# Nanobody variants against the maintenance system killer protein

Target, the maintenance system killer protein (possibly one domain of it): MKYRQYKTEQCGVIHFSEMLHLIAIAEERRQTLNVKAWKTDGHIVEYRGWLVHHDYWRGGYVRLKNPLNNELRLVPQIFIFEINNLTVYL

Starting nanobody: QLQLVESGGGLVQAGGSMRLSCAASGSISGYIMGWHRQAPGKQRELVAAIFGSRKAYDDSVKGRFTISRDNTKNTVYLQMNSLKVEDTAVYYCAREDHDDITLNTYWGQGTQVTVSS

Folding the sequences together gives this model.
């Protein structure tokens, strides 16, 4: 086997509406996501390998759960600018 | 206490246009502002949101509705074009105050939009 480079990133873009679909599927199938988002204070936060605990699309939010420590975070979907290494465009 | 006052709703023929306004009694800068709607027999749902230069739309209104704001007037707008009967709803302006765990939403009183065929 040739040295298989660890696949670390999927390059590309995803439209916001497709991101919403991806989040809904991840909740249904209990799949983890890698999310980068702005916070209201202007900082950037990364959620690597978090579950979708509850998708609040009707309110424009998703609640993510860290499977390692069960922490919950509320993330406005409009603040998400990268998901699974895809850049979110509007 | 923050007050949000919607205006601009009414009766319009399908295919027509309408602009909603939401005047805030306090700052809207630094907050997510949104328009939600509640159709008869349905839950209230997000239609459009704006934060800074970022705008997001529900798929059912994309290309037809435009959210915008004027921070100097503390006012948010929803321009609605190519209106359909299924756009009939009470439209609510919202300001989202939240921390990482909780969400508090300030709502306006709502303005009725009725689209007739």
């Amino acid at each position: 086997m040739k040295y298989r480079q660890y696949k670390t990133e999927q390059c590309g873009v995803i439209h916001f509406s497709e991101m919403l679909h991806l989040i809904a599927i991840a909740e249904e199938r209990r799949q983890t996501l890698n999310v980068k988002a702005w916070k209201t204070d202007g900082h950037i936060v990364e959620y690597r390998g978090w579950l979708v605990h509850h998708d609040y699309w009707r309110g424009g939010y998703v609640r993510l759960k860290n499977p390692l420590n069960n922490e919950l975070r509320l993330v406005p979907q409009i603040f998400i600018f990268e998901i699974n290494n895809l850049t979110v465009y509007l | 206490q923050l007050q949000l006052v919607e205006s601009g709703g009414g009766l319009v023929q399908a295919g027509g246009s309408m602009r909603l306004s939401c005047a805030a009694s306090g700052s809207i800068s630094g907050y997510i502002m949104g328009w939600h709607r509640q159709a008869p027999g349905k839950q209230r749902e997000l239609v459009a949101a704006i934060f800074g230069s970022r705008k997001a739309y529900d798929d059912s209104v994309k290309g037809r509705f435009t959210i915008s704001r004027d921070n100097t007037k503390n006012t948010v707008y929803l321009q609605m074009n190519s209106l359909k009967v299924e756009d009939t709803a009470v439209y609510y302006c919202a300001r989202e105050d939240h921390d990482d765990i909780t969400l508090n939403t300030y709502w306006g009183q709502g303005t009725q939009v009725t689209v007739s065929s």

The site centers on a nonpolar patch formed by target Pro76, Ile78 and Phe79, with target Phe16 and Leu90 alongside. The nanobody's first two binding loops, CDR1 and CDR2, cover this patch. The third, CDR3, reaches target Tyr61, Leu74 and the basic side chains of target Lys39 and Arg73, while the framework meets target His15, Trp57 and Arg58.

Every structure and effect described here is computed, and none comes from a binding measurement. Numbering is sequential along each chain and follows no antibody scheme. Target residues are labeled as such, and all others belong to the nanobody. Each mutant is compared with the parent sequence, the best design so far, and its edits carry forward only if it ranks higher.

## CDR2 and CDR3 across the site

The first mutant changes Phe51 to Leu and Ala56 to Trp, both in CDR2. Phe51 rests on target Phe79, and Ala56 sits against target Phe16 and Ile78. The pair is computed to be unfavorable. No reliable bound arrangement emerges, so the cause is uncertain: leucine gives up an aromatic contact, and tryptophan may be too large for a space that holds a methyl group.

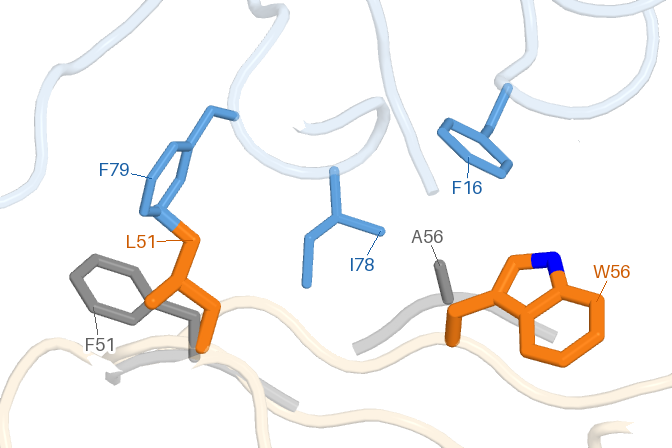
Phe51 to Leu and Ala56 to Trp near target Phe16, Ile78 and Phe79, with old side chains gray, new ones orange and target residues blue. Throughout, dashed lines are the polar contacts of just the one model drawn; a bond that most other predictions lack is treated as absent in the text.

Next come Lys55 to Ala in CDR2 and Ile101 to Thr in CDR3. Lys55 only grazes target Ile78 and Leu90, while the Ile101 backbone hydrogen-bonds to target Arg63. This mutant is predicted to boost binding greatly and becomes the parent sequence. Ala55 stays peripheral, and Thr101 brushes target Arg63, Leu72, Arg73 and Leu74. The bond to target Arg63 disappears, as do those from Gln43 to target Arg58 and from Arg54 to the target Ile80 backbone, and His98 leaves target Thr40. These contacts do not explain the gain.

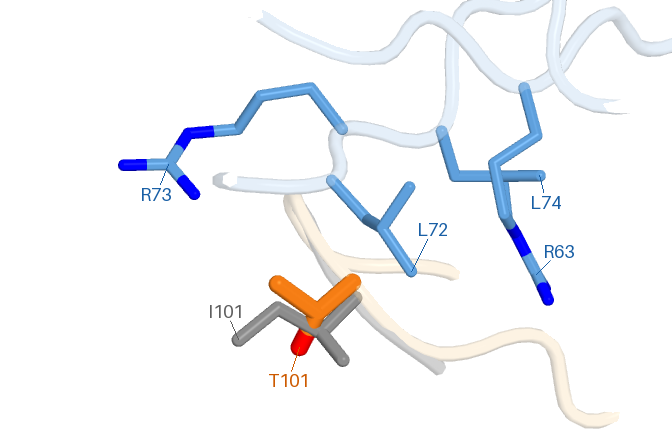
Ile101 to Thr beside target Arg63, Leu72, Arg73 and Leu74.

Within CDR3, His98 to Lys is paired with Leu103 to Val. Both old residues lie against target Tyr61, and His98 also meets target Pro76. The mutant ranks far lower and cannot be placed on the target with confidence. A flexible cation may be a poor substitute for a flat ring, and valine may fall short of the tyrosine.

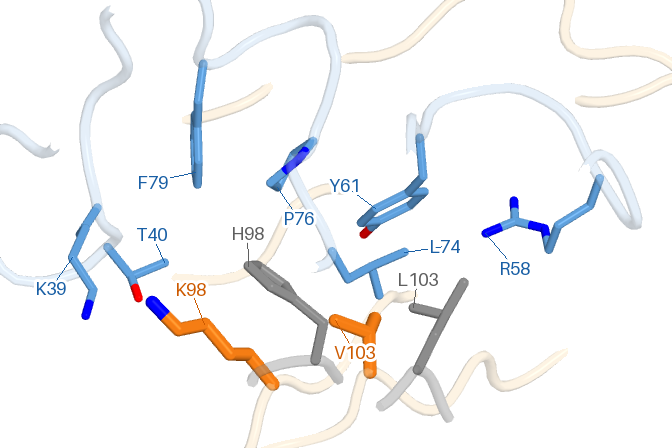
His98 to Lys and Leu103 to Val, laid onto the parent's pose, near target Tyr61, Leu74 and Pro76.

Another mutant takes Phe51 to Trp and Leu103 to Met. In the parent sequence, Phe51 contacts target Thr40 and Phe79, and Leu103 leans on target Tyr61. Together the edits are expected to reduce affinity sharply, and the modelled complex is unreliable. Both positions remain hydrophobic, which suggests that shape matters for at least one of them.

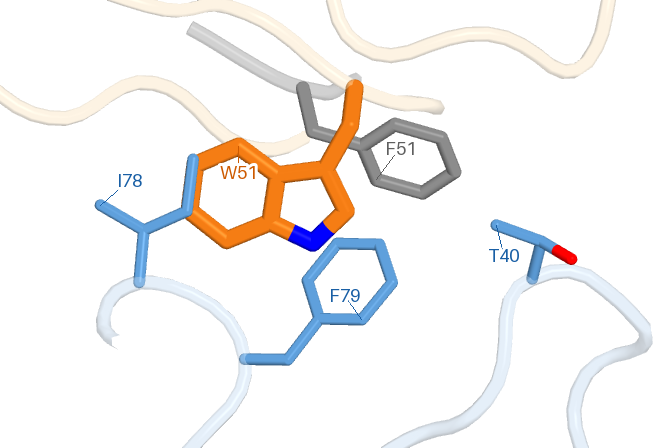
Phe51 to Trp with target Thr40, Ile78 and Phe79.

## Around target Ile78

Arg54 to Ile in CDR2 accompanies Glu96 to Lys in CDR3. Arg54 lies along target Ile78 and Leu90 and hydrogen-bonds to the target Ile78 backbone. Glu96 forms a salt bridge with target Arg58 and touches target Tyr61. By the score, this mutant is far inferior. Ile54 keeps the nonpolar contacts but has no side-chain donor for the hydrogen bond. Lys96 stays on target Tyr61 and bonds to the target Gly59 backbone, but the salt bridge is gone. Either lost polar interaction could account for the drop.

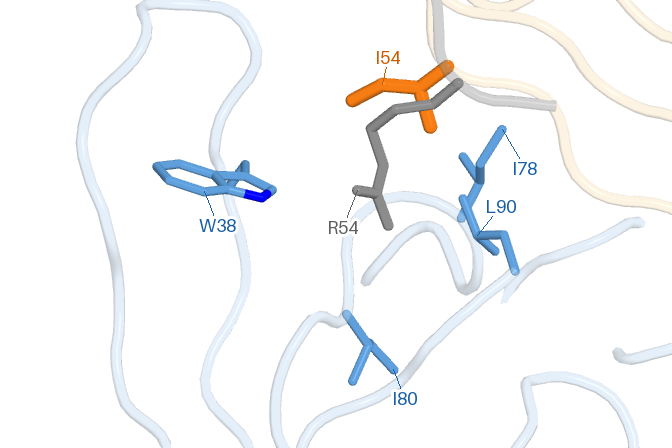
Arg54 to Ile among target Trp38, Ile78, Ile80 and Leu90.

The following edits are Ile32 to Glu in CDR1 and Ala55 to Tyr in CDR2. Ile32 covers target Pro76, Ile78 and Phe79, whereas Ala55 hardly reaches target Ile78 and Leu90. The combination is computed to be highly unfavorable, with no trustworthy docking. Burying a carboxylate against a nonpolar patch is generally costly and is a plausible cause, although the tyrosine may contribute.

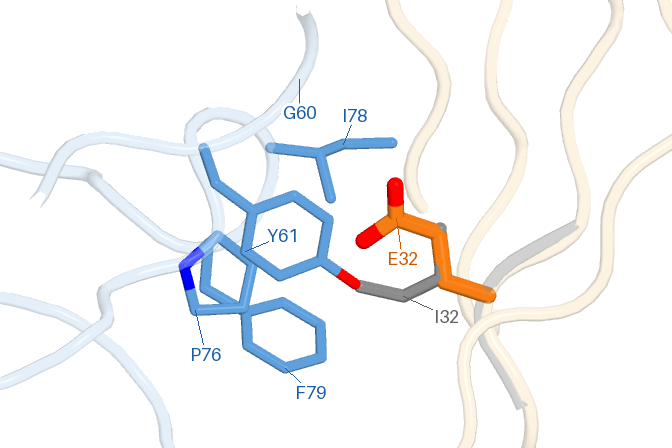
Ile32 to Glu, laid onto the parent's pose, facing target Pro76, Ile78 and Phe79.

Arg54 to Tyr and Ala56 to Tyr put two more rings in CDR2. Arg54 supplies its hydrogen bond to target Ile78 and contact with target Leu90, while Ala56 fits against target Phe16 and Ile78. The prediction is that binding diminishes greatly. The new contacts cannot be assigned, but tyrosine may fail to reproduce arginine's bonding geometry at 54, overfill position 56, or both.

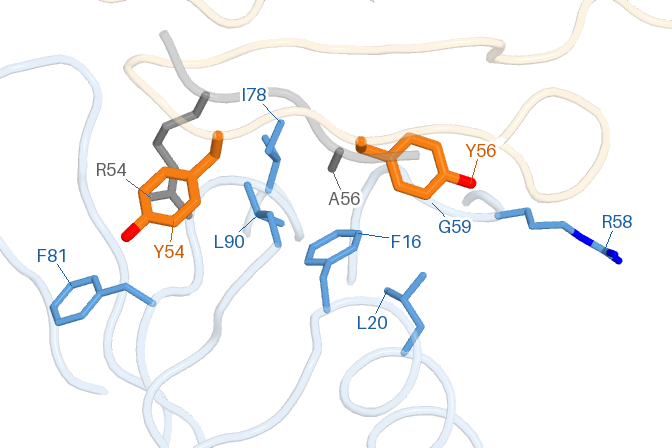
Arg54 to Tyr and Ala56 to Tyr near target Phe16, Ile78, Phe81 and Leu90.

## Polar contacts of CDR3 and CDR2

In CDR3, Asp100 to Glu goes with Leu103 to Asp. Asp100 makes a salt bridge to target Lys39, touches target Arg73 and pairs backbone to backbone with target Leu74. Leu103 contacts target Tyr61. This mutant ranks much lower, and its position on the target is unresolved. The longer acid may disturb the loop, while Asp103 puts charge where a hydrocarbon met an aromatic ring.

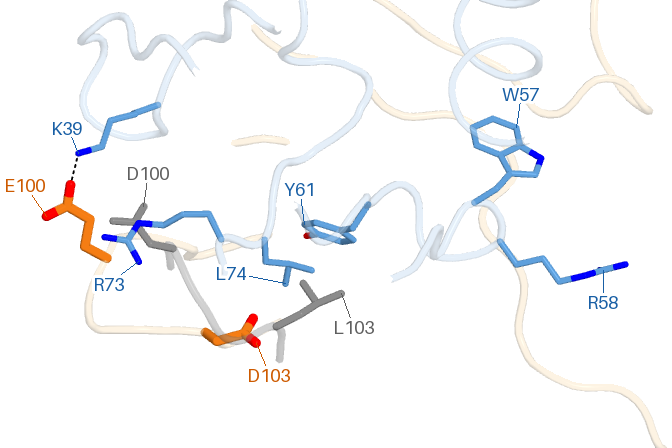
Asp100 to Glu and Leu103 to Asp with target Lys39, Tyr61, Arg73 and Leu74.

Phe51 to Tyr and Asp100 to Ser alter, respectively, the ring against target Thr40 and Phe79 and the acid paired with target Lys39. Affinity is expected to be much reduced. No dependable complex results. The added hydroxyl at 51 may be hard to bury, and serine cannot form a salt bridge, but the two effects cannot be separated.

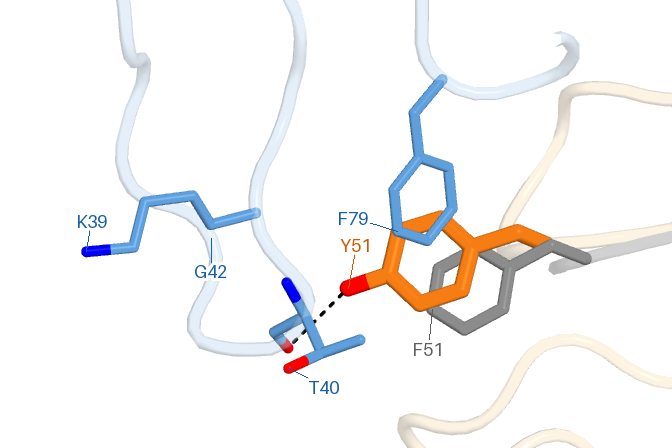
Phe51 to Tyr near target Lys39, Thr40, Gly42 and Phe79.

Back in CDR2, the edits are Arg54 to Met and Ala56 to Val. Both old residues touch target Ile78, with Arg54 also on target Leu90 and Ala56 on target Phe16. The mutant is inferior by the score. Met54 lies against target Ile78 and Phe79 without arginine's hydrogen bond, and Val56 adds target Leu90 to the contacts alanine made. Nonpolar contact apparently does not repay the lost bond, or valine may crowd its surroundings.

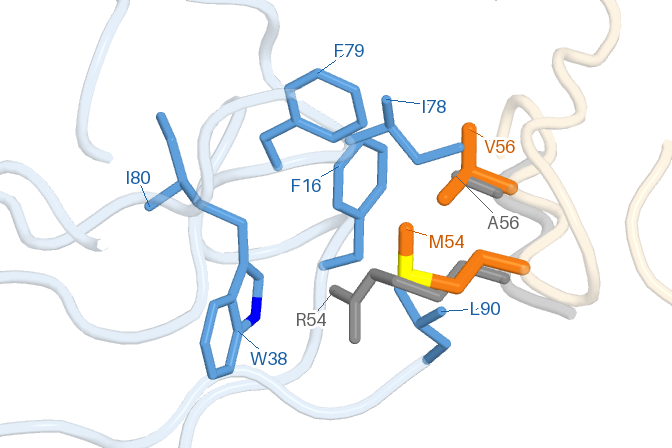
Arg54 to Met and Ala56 to Val among target Phe16, Ile78, Phe79 and Leu90.

## CDR3 between target Tyr61 and Arg73

Glu96 to Asp comes together with His98 to Phe. Glu96 pairs with target Arg58 and touches target Tyr61, and His98 rests on target Tyr61 and Pro76. The edits are computed to be favorable, and both enter the parent sequence. Asp96 retains glutamate's contacts and adds a hydrogen bond to target Tyr61, while Phe98 keeps histidine's and extends to target Leu74. The shorter acid, the more hydrophobic ring or both may improve the fit.

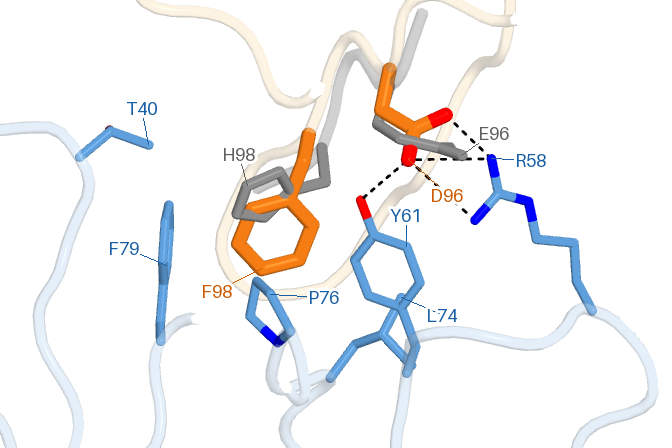
Glu96 to Asp and His98 to Phe with target Arg58, Tyr61, Leu74 and Pro76.

The next mutant carries Ala55 to Thr and Phe98 to His. Ala55 skims target Ile78 and Leu90, and Phe98 spans target Tyr61, Leu74 and Pro76. It ranks about level with the parent sequence, which is retained. Thr55 remains marginal and His98 loses target Leu74; elsewhere, Phe51 gains target Thr40 and Arg54 leaves target Trp38. This hints that Asp96 drives the preceding gain, although Thr55 could be masking a cost of histidine.

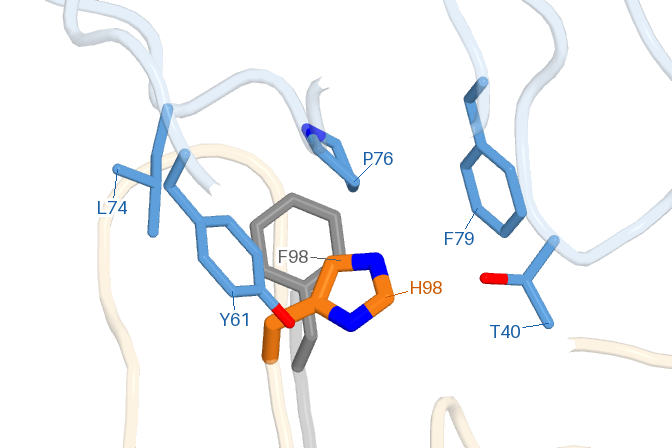
Phe98 to His beside target Tyr61, Leu74 and Pro76.

Asp100 to Gly and Thr101 to Ile change neighbors in CDR3. Asp100 has its salt bridge to target Lys39 and backbone bond with target Leu74, while Thr101 lightly touches target Leu72, Arg73 and Leu74. This pair is expected to enhance affinity and is carried forward.

The nanobody now shifts on the target. The Gly100 backbone hydrogen-bonds to target Tyr47 and Arg73, and Ile101 settles against target Arg73. Tyr31 gains target Thr40, and Phe51 gains target Trp38 and Ile78. In exchange, Ala56 leaves target Ile78, and Asp59 and Lys62 lose hydrogen bonds to target Ser17 and His15, respectively. Glycine's backbone freedom may permit a fit worth more than the salt bridge, though neither edit is tested alone.

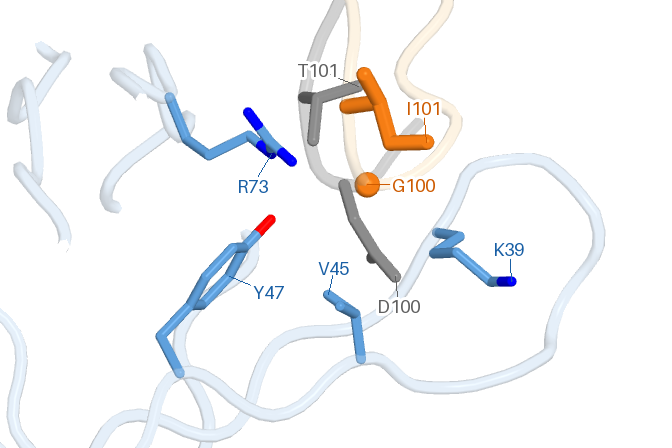
Asp100 to Gly and Thr101 to Ile, with the old binder laid onto the new pose, near target Lys39, Val45, Tyr47 and Arg73.

## Contacts with the target's aromatic residues

Ala56 to Tyr is combined with Phe98 to Ser. Ala56 touches target Phe16, while Phe98 now lies on target Val75, Pro76 and Phe79, its backbone hydrogen-bonded to target Thr40. The mutant is predicted to diminish binding severely and yields no credible binding geometry. Serine would probably leave a nonpolar surface uncovered, and bulk at 56 may again be hard to accommodate.

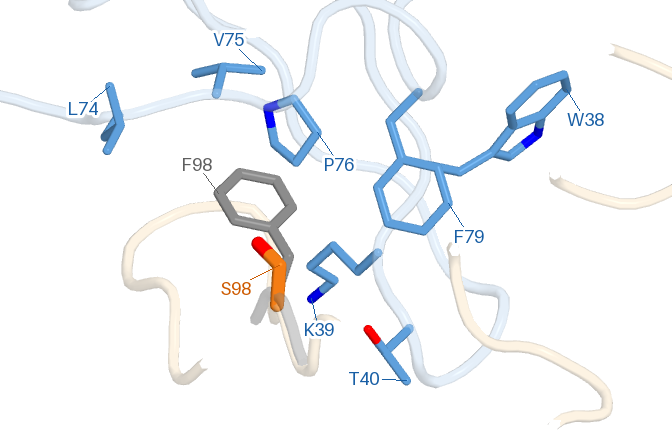
Phe98 to Ser, laid onto the parent's pose, with target Thr40, Val75, Pro76 and Phe79.

In CDR2, Phe51 to Leu is paired with Ala55 to Ile. Phe51 contacts target Trp38, Ile78 and Phe79, and Ala55 sits at the fringe of target Ile78 and Leu90. The result ranks far lower. Leu51 keeps only target Phe79, and Ile55 just grazes target Leu90. Ala56 regains target Ile78, but Arg54 loses a hydrogen bond to the target Val88 backbone. Reduced packing at 51 is a likely contributor.

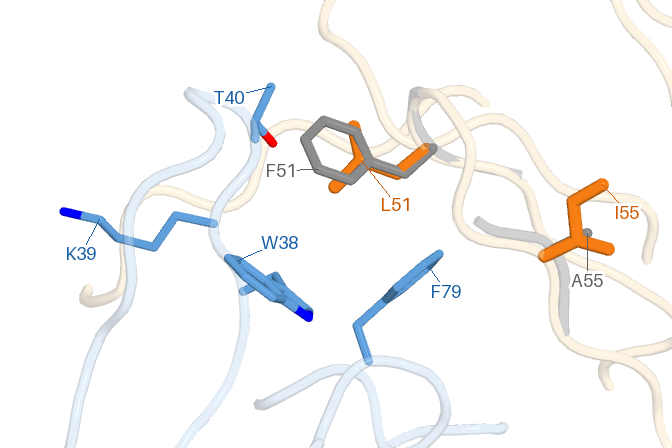
Phe51 to Leu and Ala55 to Ile, with the old binder laid onto the new pose, near target Trp38, Lys39, Thr40 and Phe79.

Ala49 to Lys in CDR2 accompanies Asp96 to Val in CDR3. Ala49 scarcely meets target Ile78, whereas Asp96 both touches and hydrogen-bonds to target Tyr61. These edits are computed to be strongly unfavorable, and the nanobody's placement is uncertain. Valine cannot make the side-chain hydrogen bond, and lysine may bring bulk and charge too close to the nonpolar patch.

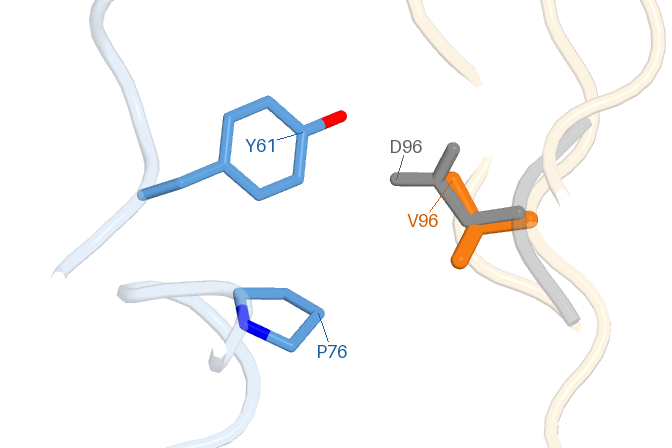
Asp96 to Val, laid onto the parent's pose, beside target Tyr61 and Pro76.

## The whole interface

The best design overall is: QLQLVESGGGLVQAGGSMRLSCAASGSISGYIMGWHRQAPGKQRELVAAIFGSRAAYDDSVKGRFTISRDNTKNTVYLQMNSLKVEDTAVYYCARDDFDGITLNTYWGQGTQVTVSS

It ranks far higher than the start, and its interface is predicted with confidence. It carries Lys55 to Ala, Glu96 to Asp, His98 to Phe and Asp100 to Gly, with position 101 back at its original isoleucine.

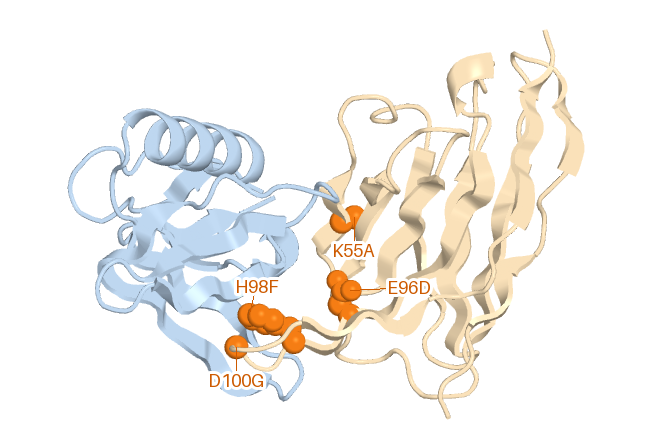
The final complex, with the target pale blue, the nanobody pale orange and side chains that differ from the start as orange spheres.

The predictions favor hydrophobic cover for target Pro76, Ile78 and Phe79, supplied by Ile32, Phe51 and Phe98, although histidine at 98 appears comparable before the pose shifts. They favor arginine at 54, which combines packing with hydrogen bonds to the backbone of target Ile78, Ile80 and Val88, and small residues at 55 and 56. In CDR3, the preferred combination sets a short acid at 96 and Leu103 against target Tyr61, with Gly100 and Ile101 at target Arg73.

Lower-ranked mutants suggest avoiding charge at 32, 49 or 103, larger side chains at 56, and loss of the arginine at 54, the acid at 96 or the ring at 98. Even mutants with Leu, Tyr or Trp in place of Phe51 rank lower. Because every mutant carries two edits, each of these single-position preferences remains an inference.